# Side-chain choices for a minibinder against a Marinobacter response regulator domain

The target is a response regulatory domain-containing protein from Marinobacter, possibly just one domain of it.

Target sequence: MTSDNRPPVILIAEDDPDDQLMLQDAFEETCEHCQLRFVSDGVELMALLLGEESAGPLPDLLLLDLNMPLKDGRQSLVEIRSEPSLQQLPTVILTTSRNDEDRAFCLAQGANDYLVKPSSYTELIDIVKALETWWESP

Starting design: PSPLERERAVLYAIIVALRNEAKRLKAASGGLSGAEKEFRLRAMDEFYSRMRRIKARIREIDRLLQ

Predicted starting complex, target first:
Amino acid sequence: MTSDNRPPVILIAEDDPDDQLMLQDAFEETCEHCQLRFVSDGVELMALLLGEESAGPLPDLLLLDLNMPLKDGRQSLVEIRSEPSLQQLPTVILTTSRNDEDRAFCLAQGANDYLVKPSSYTELIDIVKALETWWESP
Amino acid sequence: PSPLERERAVLYAIIVALRNEAKRLKAASGGLSGAEKEFRLRAMDEFYSRMRRIKARIREIDRLLQ
């Protein structure tokens, strides 16, 4: 169970500090050993995934908001799936957008799931619990 | 300031207070179990739900002030 000293690494692309805090709190309730890394825009995201800061293994999961400054999540998703080294990165969209066009676009571009941010903290905890399948081995 | 600008300022102050209350509640609740943990989660739910509603109103006010 704990024979590996490598905690799951969850990369979260989210520009709203209150949403970041809420996600941090929700992960601490469900996965106390998870390591969270936050980026606030698509430029920072791509620099972390491809740039000099990408010296280690890829994160176990990317949670990607669509509405971010500079380079939004839609652009970021397209770039991620066009990069051979990133095509296997589990990427789940977590966004306020209920727009059917956004959902269809992201899934067609290879997002592994599309989740709408819930209205409540307890629903967010349930979402985070369900995401454990991305880093939990059978 | 206009009535909308005054409302916006009050709403920001409420957000700061709610954020601080959520942080205090979480810091005080380490090691909880069972019913105590569930009660804390419901209180956190209340704080974050109110913050989301207030932020939505602030975004609406920002549109109206443009």

All structures and binding effects here are computed, and none has been tested by experiment.

The starting design is a 66-residue minibinder that lays two helices against the target. From its first helix, R19, K23 and K26 reach the target's D18, L21, D25 and E28. Its second helix offers positive side chains to target D16, D18, D19 and E29, while M44, D45 and Y48 sit around target M22, Y121 and T122. Each design below makes one replacement in the best design so far.

## 1. D45P

Problem: Binder D45, in the second helix, hydrogen-bonds to the backbone of target Y121 and T122 and to the T122 side chain. What does proline do here?

Solution: The modelled interaction gets weaker, so the starting design stays. The new binder cannot be placed reliably. Proline lacks aspartate's carboxylate and tends to disrupt helices, and either could contribute.

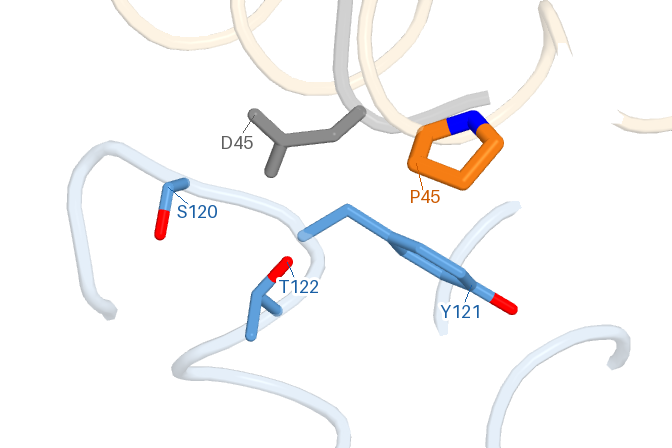
D45P beside target S120, Y121 and T122, with the old side chain gray, the new one orange and target residues blue. These views use one predicted model apiece and draw its polar contacts as dashes; the text counts only contacts that most of the models share.

## 2. L41I

Problem: In the second helix, binder L41 rests against target E29. Does its isomer isoleucine behave differently?

Solution: The calculation is about indifferent, and leucine stays. Isoleucine reaches target Y121 and I125 as well as E29, but binder D45 loses its hydrogen bond to the T122 side chain. The gain and loss may cancel.

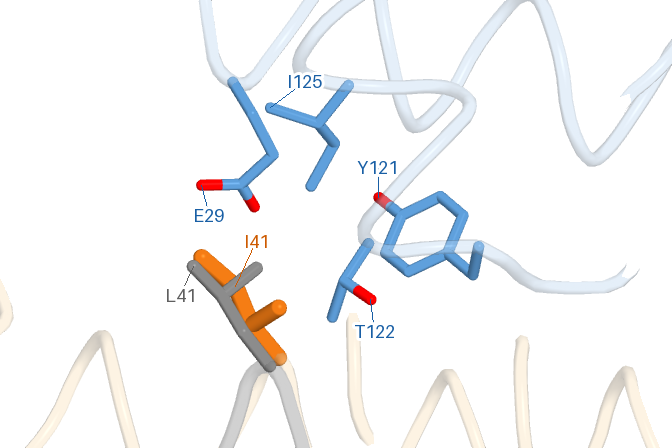
L41I with target E29, Y121, T122 and I125.

## 3. M51Q

Problem: Binder M51, in the second helix, only grazes target D18. How does glutamine compare?

Solution: The calculation favors it, and M51Q is carried forward. Glutamine lies against D18 and hydrogen-bonds to it, so an amide probably suits this acidic spot better than methionine. Contacts also shift elsewhere: binder R40 gains a salt bridge to target D25, for example, while binder K37 loses its bridge to E29.

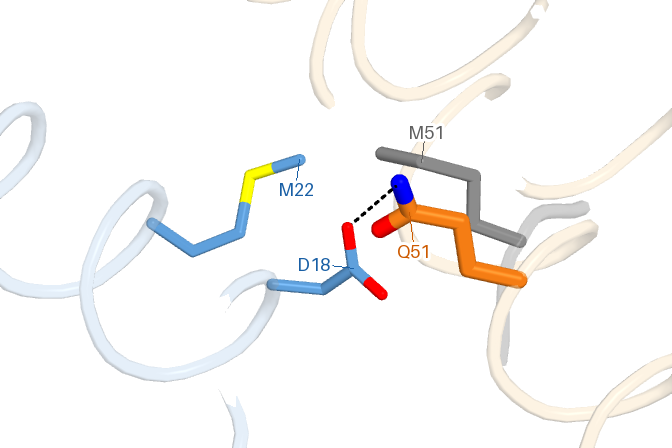
M51Q with target D18 and M22.

## 4. R19L

Problem: From the first helix, binder R19 leans on target P17 and D18 and forms a salt bridge with D18. What happens with leucine?

Solution: The modelled interaction gets much weaker, and arginine is kept. Leucine touches target D18 and L21 but cannot form a salt bridge, and binder Q51 also loses its hydrogen bond to D18. Depriving that carboxylate of polar partners is the likely cost.

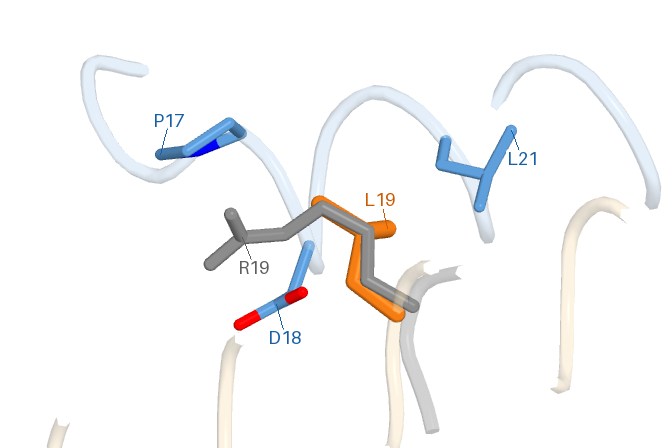
R19L with target P17, D18 and L21.

## 5. I15N

Problem: Binder I15, in the first helix, makes only glancing contact with target D18. What does asparagine change?

Solution: The modelled interaction gets stronger, so I15N joins M51Q in the best design so far. Asparagine hydrogen-bonds to D18. As at position 51, the benefit seems to come from replacing a marginal nonpolar contact with an amide that can donate a hydrogen bond.

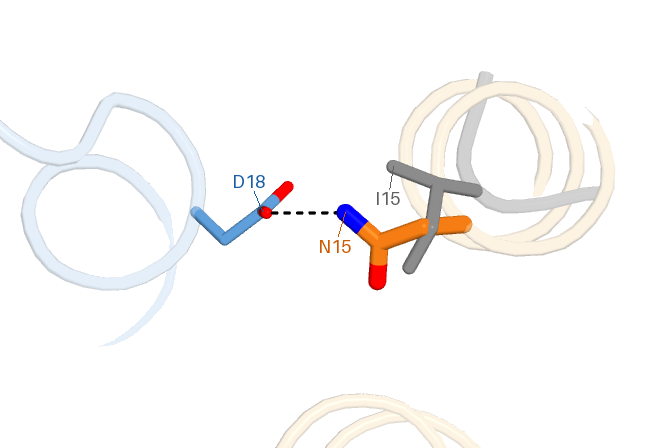
I15N with target D18.

## 6. A22L

Problem: Small binder A22, in the first helix, just brushes target L21 and M22. How does the larger leucine fare?

Solution: This replacement is disfavored by the calculation and dropped. Leucine does meet target M22, but binder R19 loses contact with target P17, and binder K26 with target L21 and Q24. The added bulk may nudge the first helix out of position.

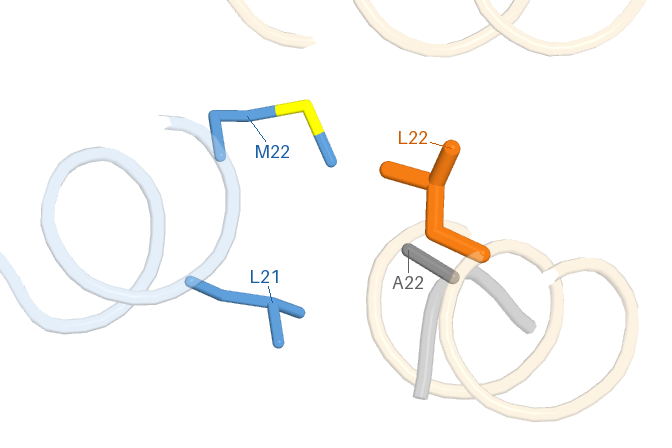
A22L with target L21 and M22.

## 7. R52L

Problem: In the best design so far, binder R52 on the second helix hydrogen-bonds to the backbone of target loop residues K117 and P118. What follows from a change to leucine?

Solution: The modelled interaction is essentially unchanged, and arginine remains. Leucine gives up those bonds and settles against target S119, while binder R19 and K55 lose some packing with target D18. The backbone bonds appear to be replaceable.

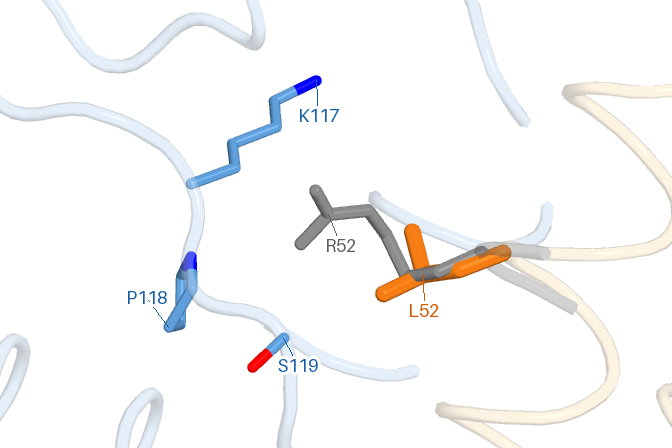
R52L with target K117, P118 and S119.

## 8. K55H

Problem: Binder K55, in the second helix, forms salt bridges with target D16 and D18 and lies against D18. What is the effect of histidine?

Solution: The calculation strongly disfavors it, so lysine stays. Histidine touches D18 and hydrogen-bonds to it, but the salt bridges disappear. A shorter, mostly uncharged side chain is probably a poor match for this pair of acids.

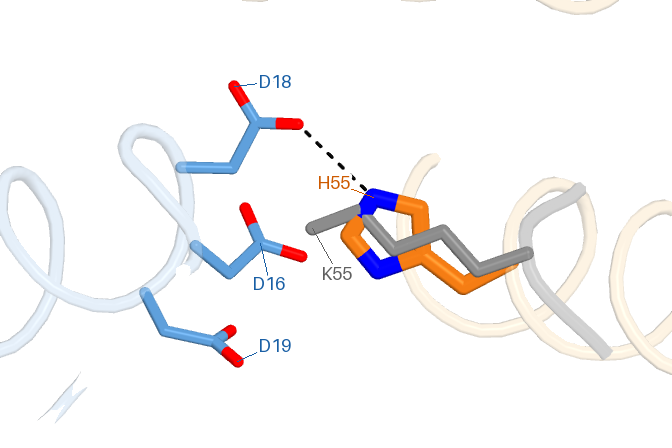
K55H with target D16, D18 and D19.

## 9. M44L

Problem: On the second helix, binder M44 nestles among target M22, D25 and Y121. How does leucine, also hydrophobic, compare?

Solution: With leucine the modelled interaction becomes far weaker, and methionine is retained. Of those contacts only Y121 survives, and some packing at target D18 and L21 is lost too. Methionine's long, flexible chain likely spans a surface that branched leucine cannot.

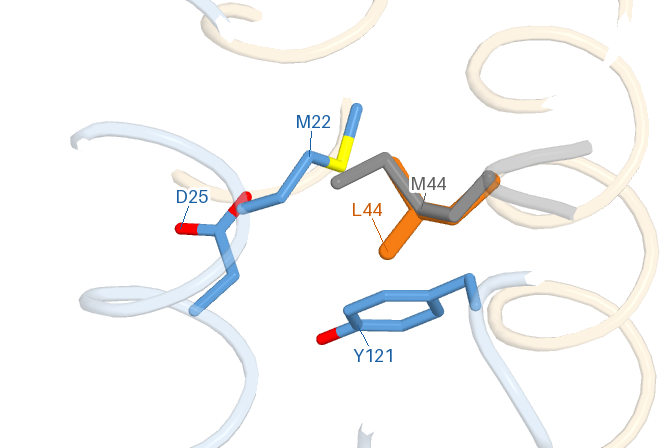
M44L with target M22, D25 and Y121.

## 10. Q51R

Problem: Binder Q51 now touches target D18 and hydrogen-bonds to it. What does arginine do in its place?

Solution: Arginine is heavily disfavored by the calculation, and glutamine stays. It forms salt bridges with target D18 and D25 and touches M22, so its own contacts do not explain the result. Its size may unsettle the first helix, where binder R19 trades packing at target P17 and D18 for L21, and binder K23 loses L21.

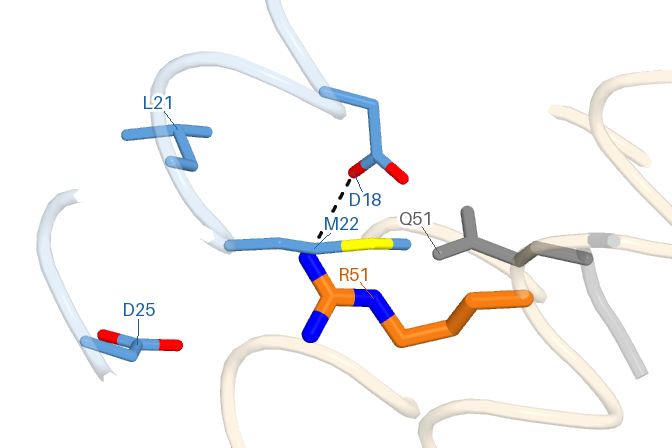
Q51R with target D18, L21, M22 and D25.

## 11. D45V

Problem: Binder D45 still hydrogen-bonds to the target's Y121 and T122 backbone and T122 side chain, and now rests against Y121. How does valine fare?

Solution: The modelled interaction weakens sharply, and aspartate remains. No trustworthy bound arrangement emerges, so valine's contacts are unknown. Since proline was also disfavored, the common cause is plausibly the loss of aspartate's hydrogen bonds at the start of a target helix.

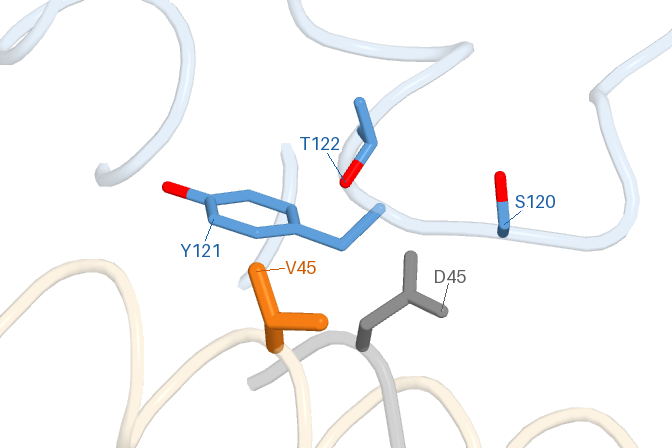
D45V with target S120, Y121 and T122.

## 12. Y48L

Problem: Binder Y48, in the second helix, covers target M22 and the stretch from P118 to Y121, hydrogen-bonding to the P118 backbone. What happens when it becomes leucine?

Solution: The calculation disfavors this design by a wide margin, so tyrosine is kept. Leucine holds most of the same neighbors but loses both the packing and the hydrogen bond at P118. Tyrosine's ring and hydroxyl seem to supply the reach this loop calls for.

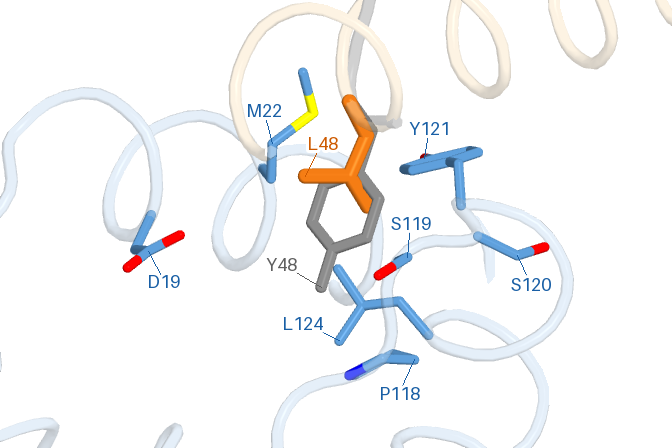
Y48L with target M22, P118, S119, S120 and Y121.

## 13. K37D

Problem: Binder K37, early in the second helix, now has only slight contact with target E29. What does aspartate do there?

Solution: The modelled interaction gets much weaker, and the replacement is discarded. Aspartate finds no consistent partner on the target. Repulsion from E29 and nearby acids is a reasonable explanation, because charges act on each other without touching.

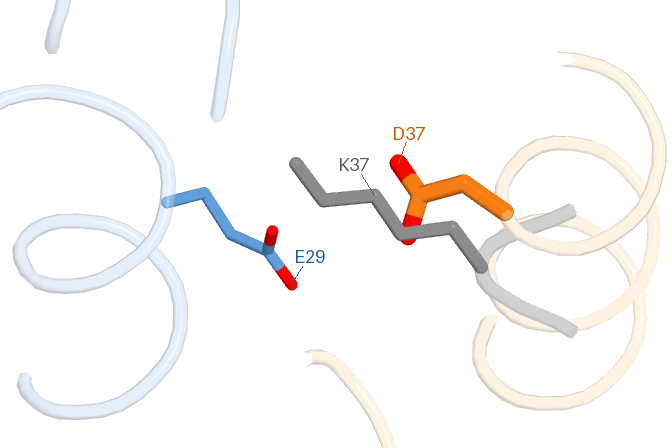
K37D with target E29.

## 14. K37R

Problem: Binder K37 remains at the edge of its reach to target E29. How does arginine compare?

Solution: It comes out about level in the calculation, so lysine stays. Arginine forms a salt bridge with E29, and binder K55 gains one with target D19. Taken with the aspartate result, this suggests that the sign of the charge matters more here than a direct bridge.

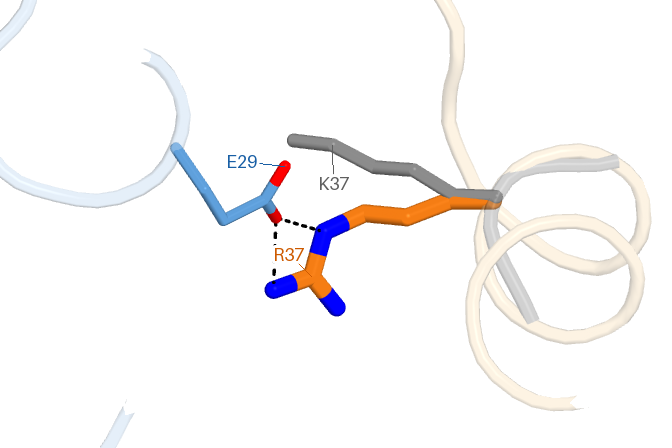
K37R with target E29.

## 15. K55R

Problem: Binder K55 pairs its charge with target D16 and D18. What follows when arginine supplies that charge?

Solution: The replacement is strongly disfavored by the calculation, and lysine is kept. The binder's placement is too uncertain for contacts to explain why. With histidine also disfavored, the site may depend on lysine's shape as well as its charge.

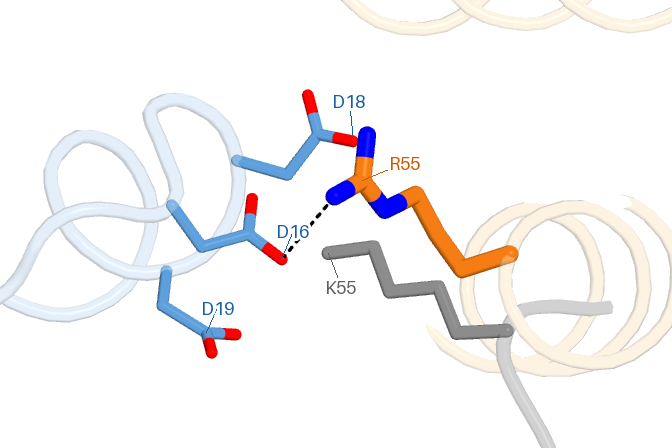
K55R with target D16, D18 and D19.

## 16. K26I

Problem: Binder K26, in the first helix, lies along target L21, Q24 and D25 and forms a salt bridge with E28. What is the effect of isoleucine?

Solution: The modelled interaction gets stronger, and K26I is carried forward. Isoleucine keeps L21 and D25 while giving up Q24 and the salt bridge. The contacts alone do not explain the gain, though a compact hydrophobic side chain may cover L21 better than flexible lysine.

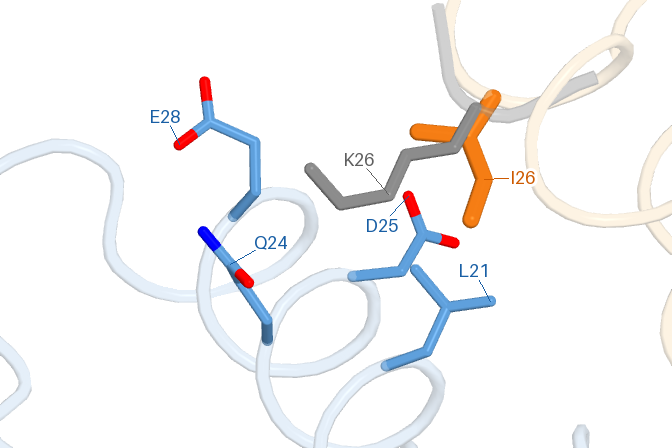
K26I with target L21, Q24, D25 and E28.

## What this target wants from a binder

The best design overall combines I15N, K26I and M51Q. The calculation favors it far above the start, and its interface is predicted with confidence.

Final design: PSPLERERAVLYAINVALRNEAKRLIAASGGLSGAEKEFRLRAMDEFYSRQRRIKARIREIDRLLQ

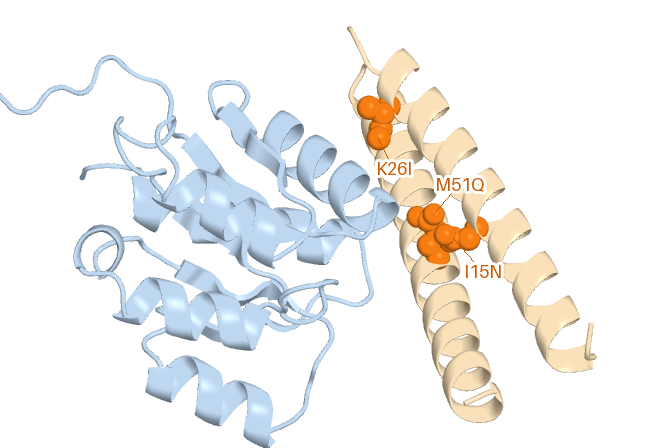
The final complex, with the target pale blue, the binder pale orange and the side chains from I15N, K26I and M51Q as orange spheres.

The predictions favor surrounding target D18 with polar partners: neutral amides at binder positions 15 and 51, arginine at 19, and lysine at 55, which also reaches target D16. Around target M22, Y121 and the adjoining loop, they favor the binder's flexible M44, aromatic Y48 and hydrogen-bonding D45. Isoleucine is preferred over lysine at binder position 26, beside target L21, and a positive charge suits position 37, near target E29. Binder position 41 tolerates isoleucine, and 52 tolerates leucine.

The predictions argue against stripping polar groups from binder positions 19 and 45, putting leucine at 44 or 48, adding bulk at 22 or 51, and placing an acid at 37. Even a conservative replacement such as K55R can carry a large predicted cost, and extra salt bridges do not by themselves make the modelled interaction stronger.